Interviewer: How does a small protein hold on to a surface where greasy side chains lie between arginines, next to the exposed backbone of a strand? That is the problem posed by this site on a MaoC family dehydratase from Gordonia.

The target sequence is: MSEQTDVVWTAEEIIDTERVRRYGVVAGDSNAIHTDPEAARAAGLPAPVAHGMLTAGIVLGHATRWATENGFVLAGYDTRFVAPVYVTPGDPARLQLSAKRSRPDRLDISVAVVTEEGTKAVLRPMRVQIAPLDAQ

The starting design, a 93-residue minibinder, is: SKELLKFLQKALGGKVWIVPQRSVDPKGKKKKPPPPPVDPDGDNPVILLDTEGMSDDLEKQLKDAVEKAKKEKKPVAIGVDLDKQKLTVKFLN

Backbone model:
Amino acid sequence: MSEQTDVVWTAEEIIDTERVRRYGVVAGDSNAIHTDPEAARAAGLPAPVAHGMLTAGIVLGHATRWATENGFVLAGYDTRFVAPVYVTPGDPARLQLSAKRSRPDRLDISVAVVTEEGTKAVLRPMRVQIAPLDAQ
Amino acid sequence: SKELLKFLQKALGGKVWIVPQRSVDPKGKKKKPPPPPVDPDGDNPVILLDTEGMSDDLEKQLKDAVEKAKKEKKPVAIGVDLDKQKLTVKFLN
Repeated sequence: MSEQTDVVWTAEEIIDTERVRRYGVVAGDSNAIHTDPEAARAAGLPAPVAHGMLTAGIVLGHATRWATENGFVLAGYDTRFVAPVYVTPGDPARLQLSAKRSRPDRLDISVAVVTEEGTKAVLRPMRVQIAPLDAQ
Repeated sequence: SKELLKFLQKALGGKVWIVPQRSVDPKGKKKKPPPPPVDPDGDNPVILLDTEGMSDDLEKQLKDAVEKAKKEKKPVAIGVDLDKQKLTVKFLN
């Protein structure tokens, strides 16, 4: 009955091919399936796929901003990817993020990609542990 | 350790990734670091750090590396190996 009573922030993000490429450089994973449509098709994918941990990083960046503004730090996270995020040159992915404070020490963050058929969850809601930075 | 966390929170203006690292596993095979959960274009770097067991020297090195990364405004990967009490820093493009 009260599933959305504790939403603390929402966000929208655009993932284009260049953002995926930059993640590949940072992480040391520049496998062509992430940026090159022909390489993705050769690997059996319908389109280039963003790294799952890029998506996690985007989510955790927003969580970090909220935590900083509210006197918390992030102490850990747990997530499971359930759908790919496809990114084609000229056709970026659009993500919708929604964070709920499910417990005093936890955020649960939903992430969905916007498609022509509607929205589709990308991961099981990420469980982010938070701790007070200042324990007064 | 709360002091370190407070310092890291204040320093989060830069693109800083802190990733725990492991040495070679007991079988002698080299373990790759896990992929960092970071957004290379974001303004809010992620710090996922277990500060228990850090020596005073390692903590100081981490603080110094974070401050340098903040000043440089460049993406940086910081590896923390608690078993060896060692910090590695690689500035990225």

Designer: It has to cover the nonpolar patches while leaving charges and backbone groups with partners or water. Every structure and outcome here is computed by prediction, and none is measured in an assay.

At the start, the binder's first helix rests against target V73 and L133. A proline-rich binder loop, from P35 to N44, runs across the target helices bearing R19, Y23, M53 and R65. The binder's second strand then reaches target L60, G76 and Y77. Each mutation is made in the binder and judged against the running best.

Interviewer: Tell me whether D39→F, in that loop, affects how the binder binds the target.

Designer: It seems to: predicted binding weakens sharply. Binder D39 forms a salt bridge with target R19 and lies against target I58. Phenylalanine has no charge to offer and needs much more room, either of which could matter. The variant cannot be placed reliably, so its contacts are unknown.

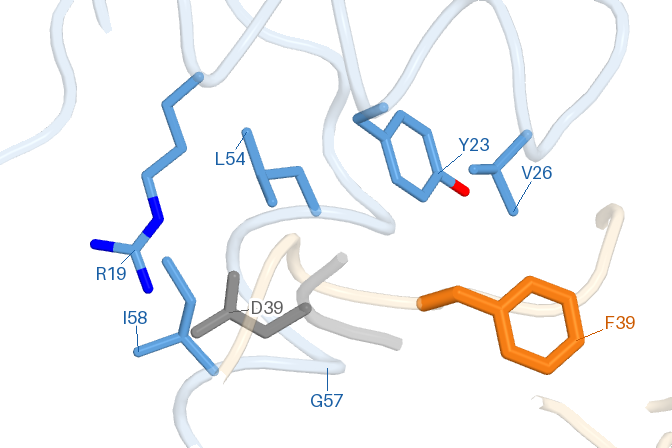
D39→F near target R19, L54 and I58, with the old side chain gray, the new one orange and target residues blue. Each close-up shows one of several predicted models, with close polar atoms joined by dashes; some don't hold up in repeat predictions, and the text doesn't count them.

Interviewer: Does L48→V, in the second strand, strengthen the binder's hold?

Designer: Yes, predicted binding is much stronger. Leucine touches target G76 and Y77; valine keeps both and adds target L60 and L74. Binder D39 also reaches target L54, and binder P40 reaches target V26. Valine is shorter and well suited to strands, so it plausibly lets the binder settle closer. This becomes the running best.

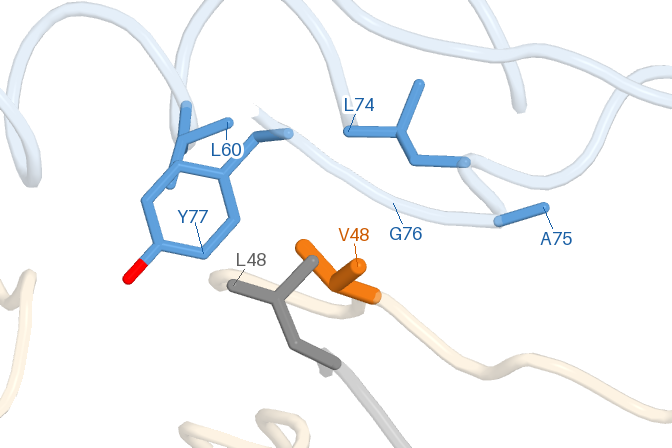
L48→V with target L60, L74, G76 and Y77.

Interviewer: Would a design with both P37→M and V48→A be preferred over the running best?

Designer: No, the running best is predicted to bind far better. Methionine keeps the loop proline's contacts with target M53, A56, L60 and Y77, while alanine retains only target Y77. Lost strand packing or a looser loop could be responsible, and the pair doesn't separate them.

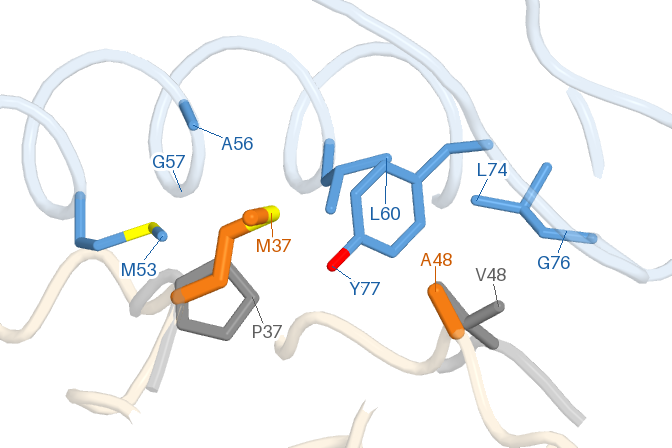
P37→M and V48→A with target M53, L60, L74 and Y77.

Interviewer: Might L49→Q, just past the strand, be expected to bind more poorly?

Designer: Yes, much poorer binding is expected. Binder L49 makes a backbone-to-backbone hydrogen bond with target L74. Glutamine loses it and lies against target A75 and G76. Any residue here could in principle make that bond, so I infer that leucine helps position the backbone.

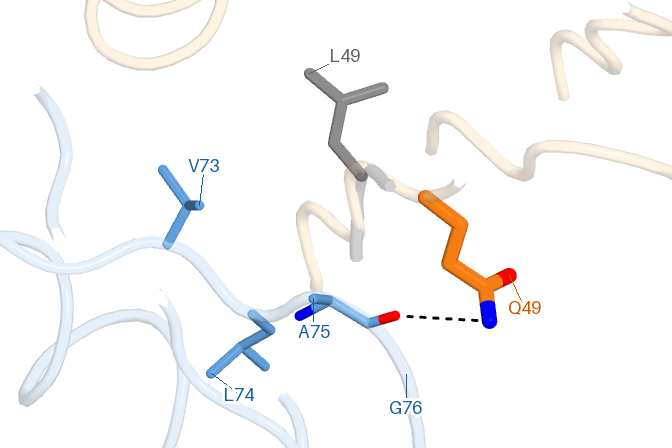
L49→Q with target L74, A75 and G76.

Interviewer: Is V38→T, back in the loop, an upgrade or a downgrade?

Designer: A large predicted downgrade. Binder V38 rests against the ring of target Y23. Threonine has nearly the same shape but trades a methyl for a hydroxyl, which may be costly to bury there. No dependable pose emerges to check that against.

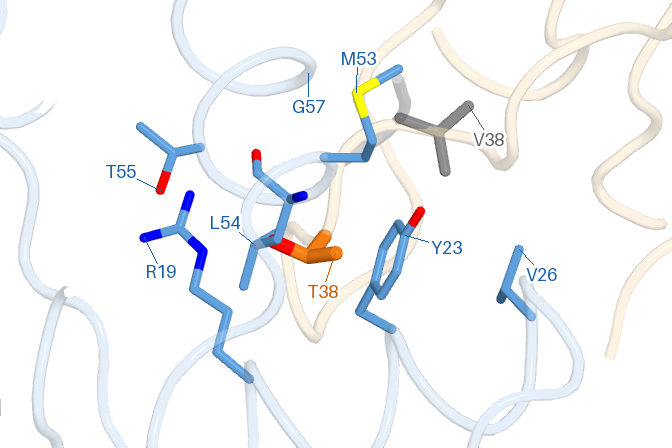
V38→T, laid onto the earlier design's pose, with target Y23, M53 and L54.

Interviewer: Tell me whether P37→F affects binding.

Designer: It appears to: modelled binding falls steeply. Binder P37 nestles among target M53, A56, L60 and Y77, and the phenylalanine variant has no trustworthy placement. Being hydrophobic is evidently not enough; proline's compact shape and restricted backbone may both count.

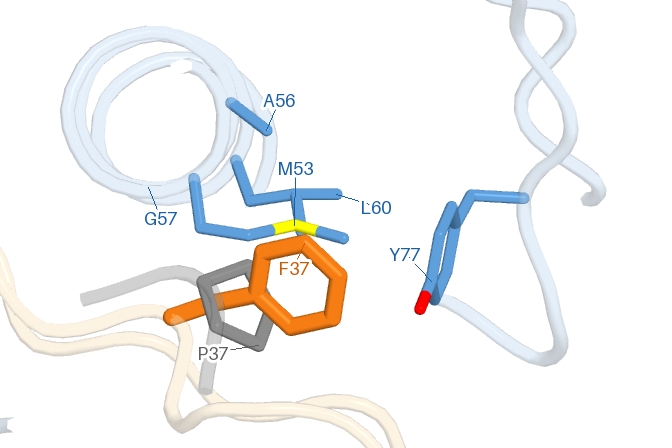
P37→F with target M53, A56, L60 and Y77.

Interviewer: Does L49→K tighten the hold on the target?

Designer: No, predicted binding gets much weaker. Lysine touches target A75 and, like glutamine, loses the backbone bond to target L74. Binder D41 and D43 gain salt bridges with target R19 and R65, but these apparently don't compensate.

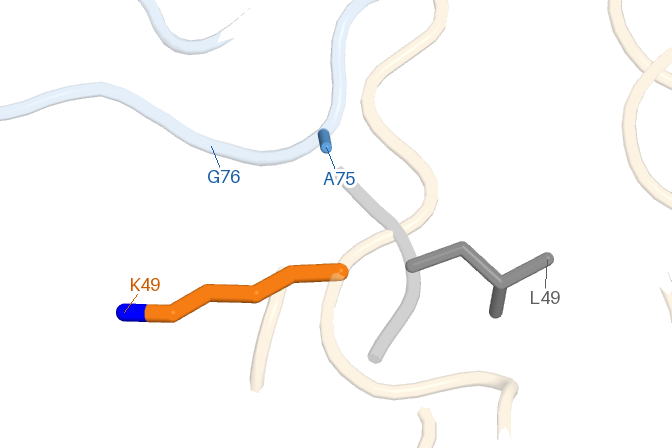
L49→K, with the old binder laid onto the new pose, beside target A75 and G76.

Interviewer: Would V48→Y be preferred over the running best?

Designer: No, the prediction favors valine by a wide margin. The pose shifts, and tyrosine gives up target L60, G76 and Y77 for a contact with target V73 and a backbone bond to target L74. That bond is binder L49's job in the running best, which suggests the large ring pushes the strand out of register.

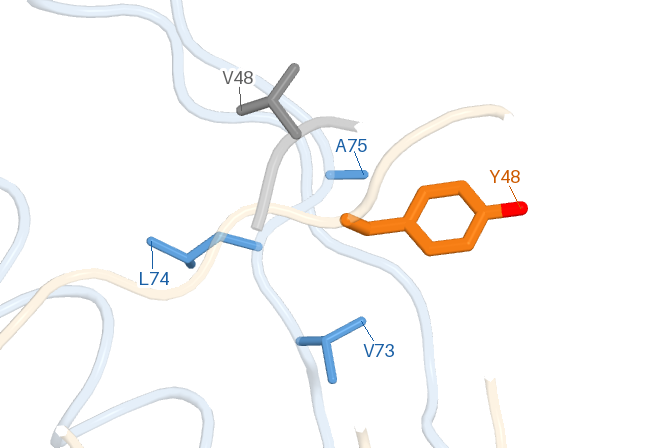
V48→Y, with the old binder laid onto the new pose, beside target V73, L74 and A75.

Interviewer: Might P40→E be expected to bind more poorly?

Designer: Yes, far poorer binding is expected. Binder P40 sits against target R22, Y23 and V26. Glutamate could in principle pair with the arginine, but it removes a rigid nonpolar ring that probably shapes the loop. The variant's position is too uncertain to say more.

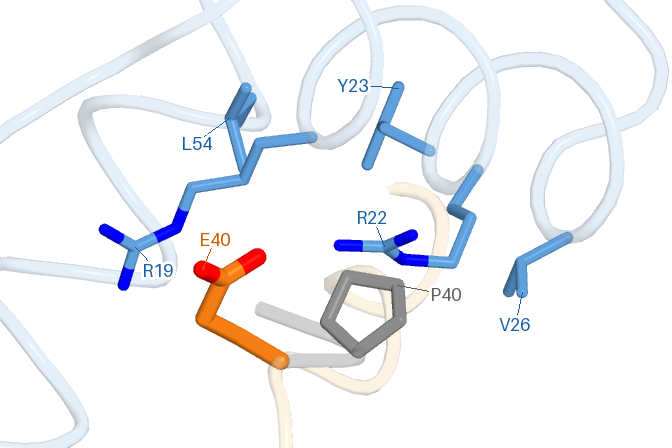
P40→E, laid onto the earlier design's pose, with target R22, Y23 and V26.

Interviewer: Is P20→S together with P35→Q an upgrade or a downgrade?

Designer: A predicted upgrade. Binder P20, in the first strand, only grazes target Y77, and serine has no consistent contact. Binder Q35 keeps proline's contact with target M53 and adds a hydrogen bond to target D29. Binder Q9 also gains one to the backbone of target F72. Glutamine's amide suits an aspartate partner, but neither mutation appears alone, so the credit stays with the pair. Both enter the running best.

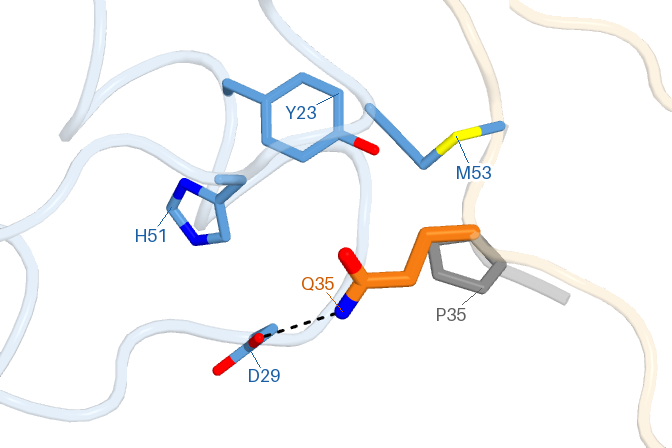
P35→Q with target D29, H51 and M53.

Interviewer: Tell me whether P37→Y affects binding.

Designer: It seems to: predicted binding weakens. Tyrosine keeps proline's neighbors and adds a hydrogen bond to target Y77. However, binder Q35 loses its bond to target D29, and binder P36 loses its backbone bond to target Y23 and its contact with target A27. Fitting a large ring seems to disturb the adjoining loop.

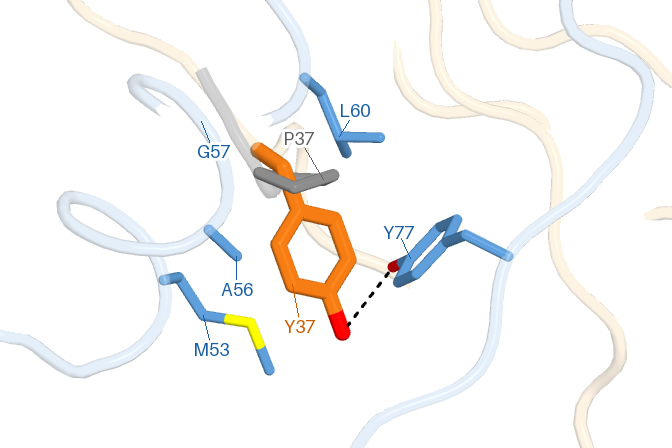
P37→Y with target M53, A56, L60 and Y77.

Interviewer: Does L49→R strengthen binding?

Designer: No, computed binding is far weaker. Arginine lies against target Y77, and the backbone bond to target L74 disappears again. Glutamine, lysine and arginine all also cost binder D39 its contact with target L54 and binder P40 its contact with target V26. A long polar side chain here seems to unseat the loop as well.

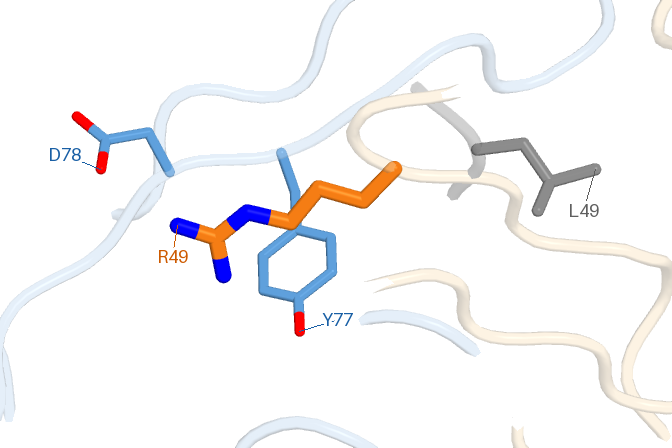
L49→R, with the old binder laid onto the new pose, beside target Y77 and D78.

Interviewer: Would N44→A with V46→F be preferred over the running best?

Designer: No, the running best should bind much better. Alanine gives up the asparagine's contact with target G61 and hydrogen bond to target R65. Phenylalanine, in the strand, keeps target L60 and reaches target T64, but binder I47 loses its backbone bond to that threonine. Crowding, the missing asparagine or both could explain the drop.

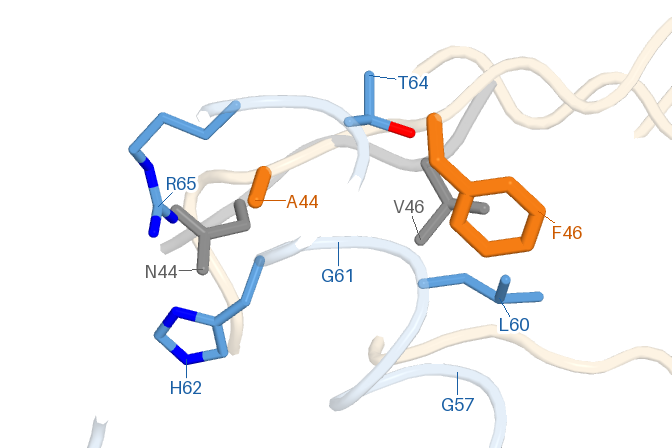
N44→A and V46→F with target L60, G61, T64 and R65.

Interviewer: Might E59→K, in the binder's second helix, be expected to bind more poorly?

Designer: No; it should bind better. Neither side chain has a lasting contact with the target. Elsewhere, binder K2 gains contact with target L133, and binder D41 no longer sits close to the like charge of target E18. The effect looks indirect, and the contacts don't establish its cause. K59 joins the running best.

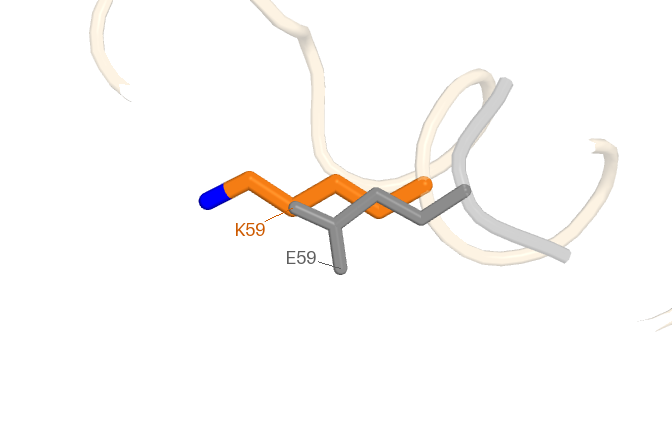
E59→K, with no target residue close enough to be drawn.

Interviewer: Is G79→I, in the binder's third strand, an upgrade or a downgrade?

Designer: A predicted downgrade. Neither residue engages the target. Binder K2 loses target L133, while binder N44 gains contact with target R65. Adding bulk at a glycine might disturb the binder's own fold, though the interface offers no clear explanation.

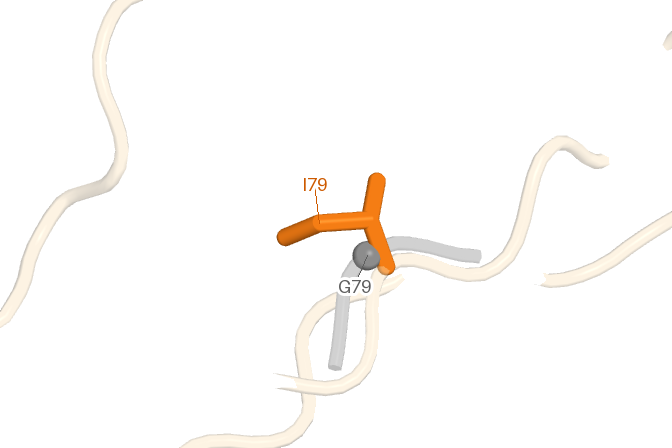
G79→I, with no target residue near enough to show.

Interviewer: Tell me whether D43→K, in the loop, affects binding.

Designer: It doesn't appear to in the prediction. Neither aspartate nor lysine holds a contact with the target, and the only gain is binder N44 against target R65. The position seems to tolerate either charge. The running best keeps D43.

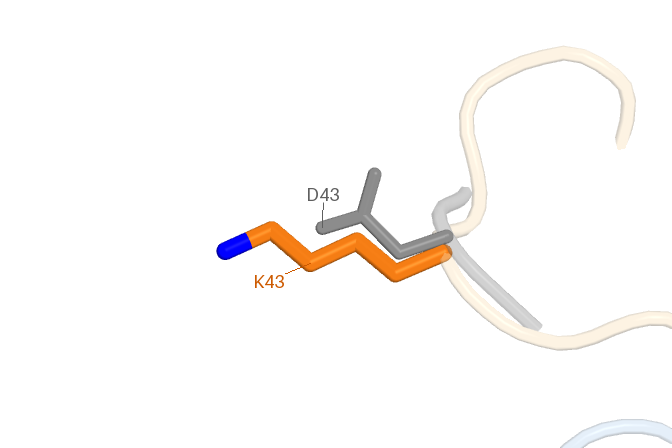
D43→K, with no target residue within drawing range.

Interviewer: Does P37→A with V48→P strengthen the hold?

Designer: No, predicted binding gets far weaker. The pose moves, alanine retains only target A56, and the new proline trades target L60, L74 and G76 for target A75. Alanine probably underfills its site, and proline lacks the backbone NH that strands use for pairing. Either could do the damage.

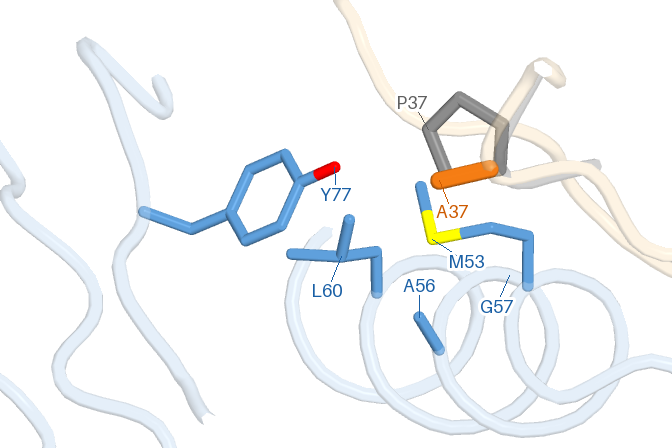
P37→A with target M53, A56, L60 and Y77.

Interviewer: Would D41→E be preferred over the running best?

Designer: No; neither is predicted to bind better. Glutamate still lies against target R19 and R22, but loses the salt bridge to R22 and approaches the negative charge of target E18. Binder P40 gains contact with that arginine. The bridge therefore seems dispensable, though the running best keeps D41.

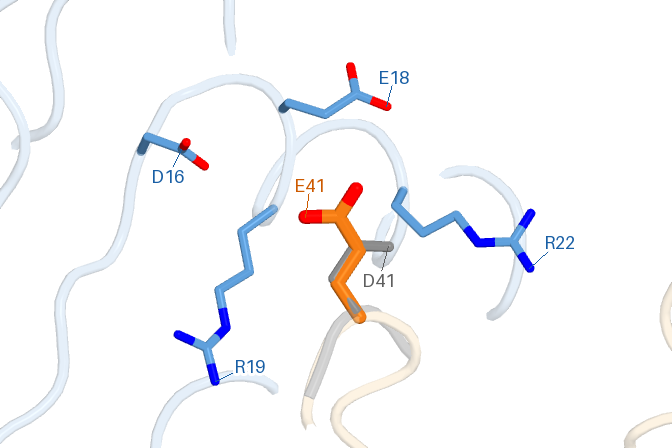
D41→E with target E18, R19 and R22.

Interviewer: Might L92→M, near the binder's C-terminus, be expected to bind more poorly?

Designer: No; binding should be similar. Both side chains touch target V26, and they are nonpolar and alike in size, so either plausibly covers it. Leucine stays.

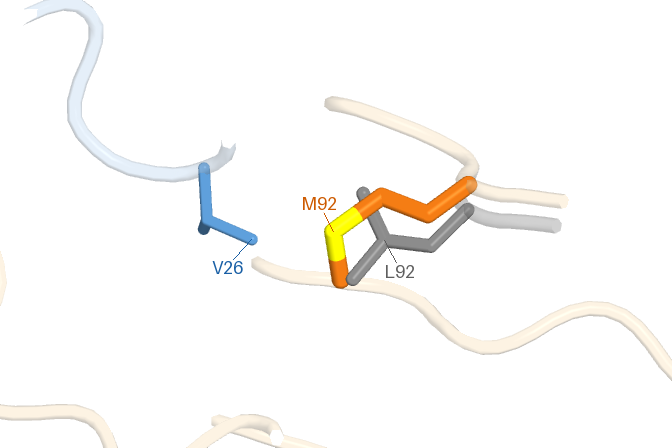
L92→M with target V26.

Interviewer: Which design is best overall?

Designer: The one carrying L48→V, P20→S, P35→Q and E59→K. It is predicted to bind far better than the start, with a confidently modelled interface.

Its sequence is: SKELLKFLQKALGGKVWIVSQRSVDPKGKKKKPPQPPVDPDGDNPVIVLDTEGMSDDLKKQLKDAVEKAKKEKKPVAIGVDLDKQKLTVKFLN

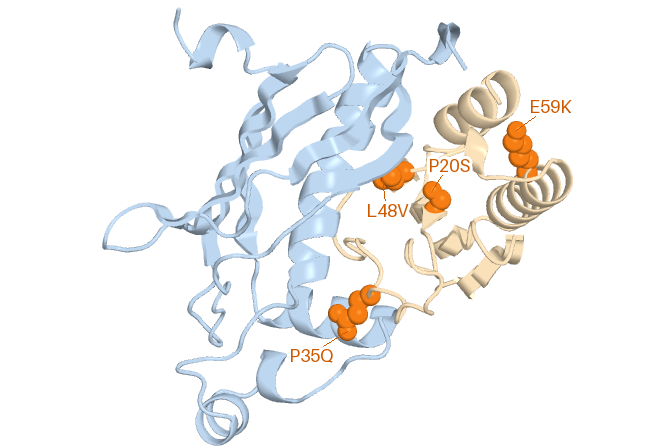
The whole final complex, with the target pale blue, the binder pale orange and side chains that differ from the start as orange spheres.

Interviewer: So what does this target want from a binder?

Designer: The predictions favor a closely fitted loop followed by a well-seated strand. In the loop, they favor binder P37 among target M53, A56, L60 and Y77, nonpolar V38 against target Y23, P40 against target Y23 and V26, and acidic D39 paired with target R19. Binder Q35 bonding to target D29 is favored in company with S20.

Along the strand, they favor compact, branched valine at binder position 48, against target L60, L74 and G76, then leucine at 49 with its backbone bonded to target L74. The binder's first helix adds contacts with target V73 and L133. Away from the interface, binder K59 and G79 are preferred for unclear reasons, while binder positions 41, 43 and 92 accept the substitutions tried.

They argue against aromatic rings at binder positions 37, 39 and 48, a hydroxyl at 38, glutamate at 40 and long polar side chains at 49. An extra hydrogen bond or salt bridge is not expected to pay if it comes at the cost of the loop's fit or the strand's backbone pairing.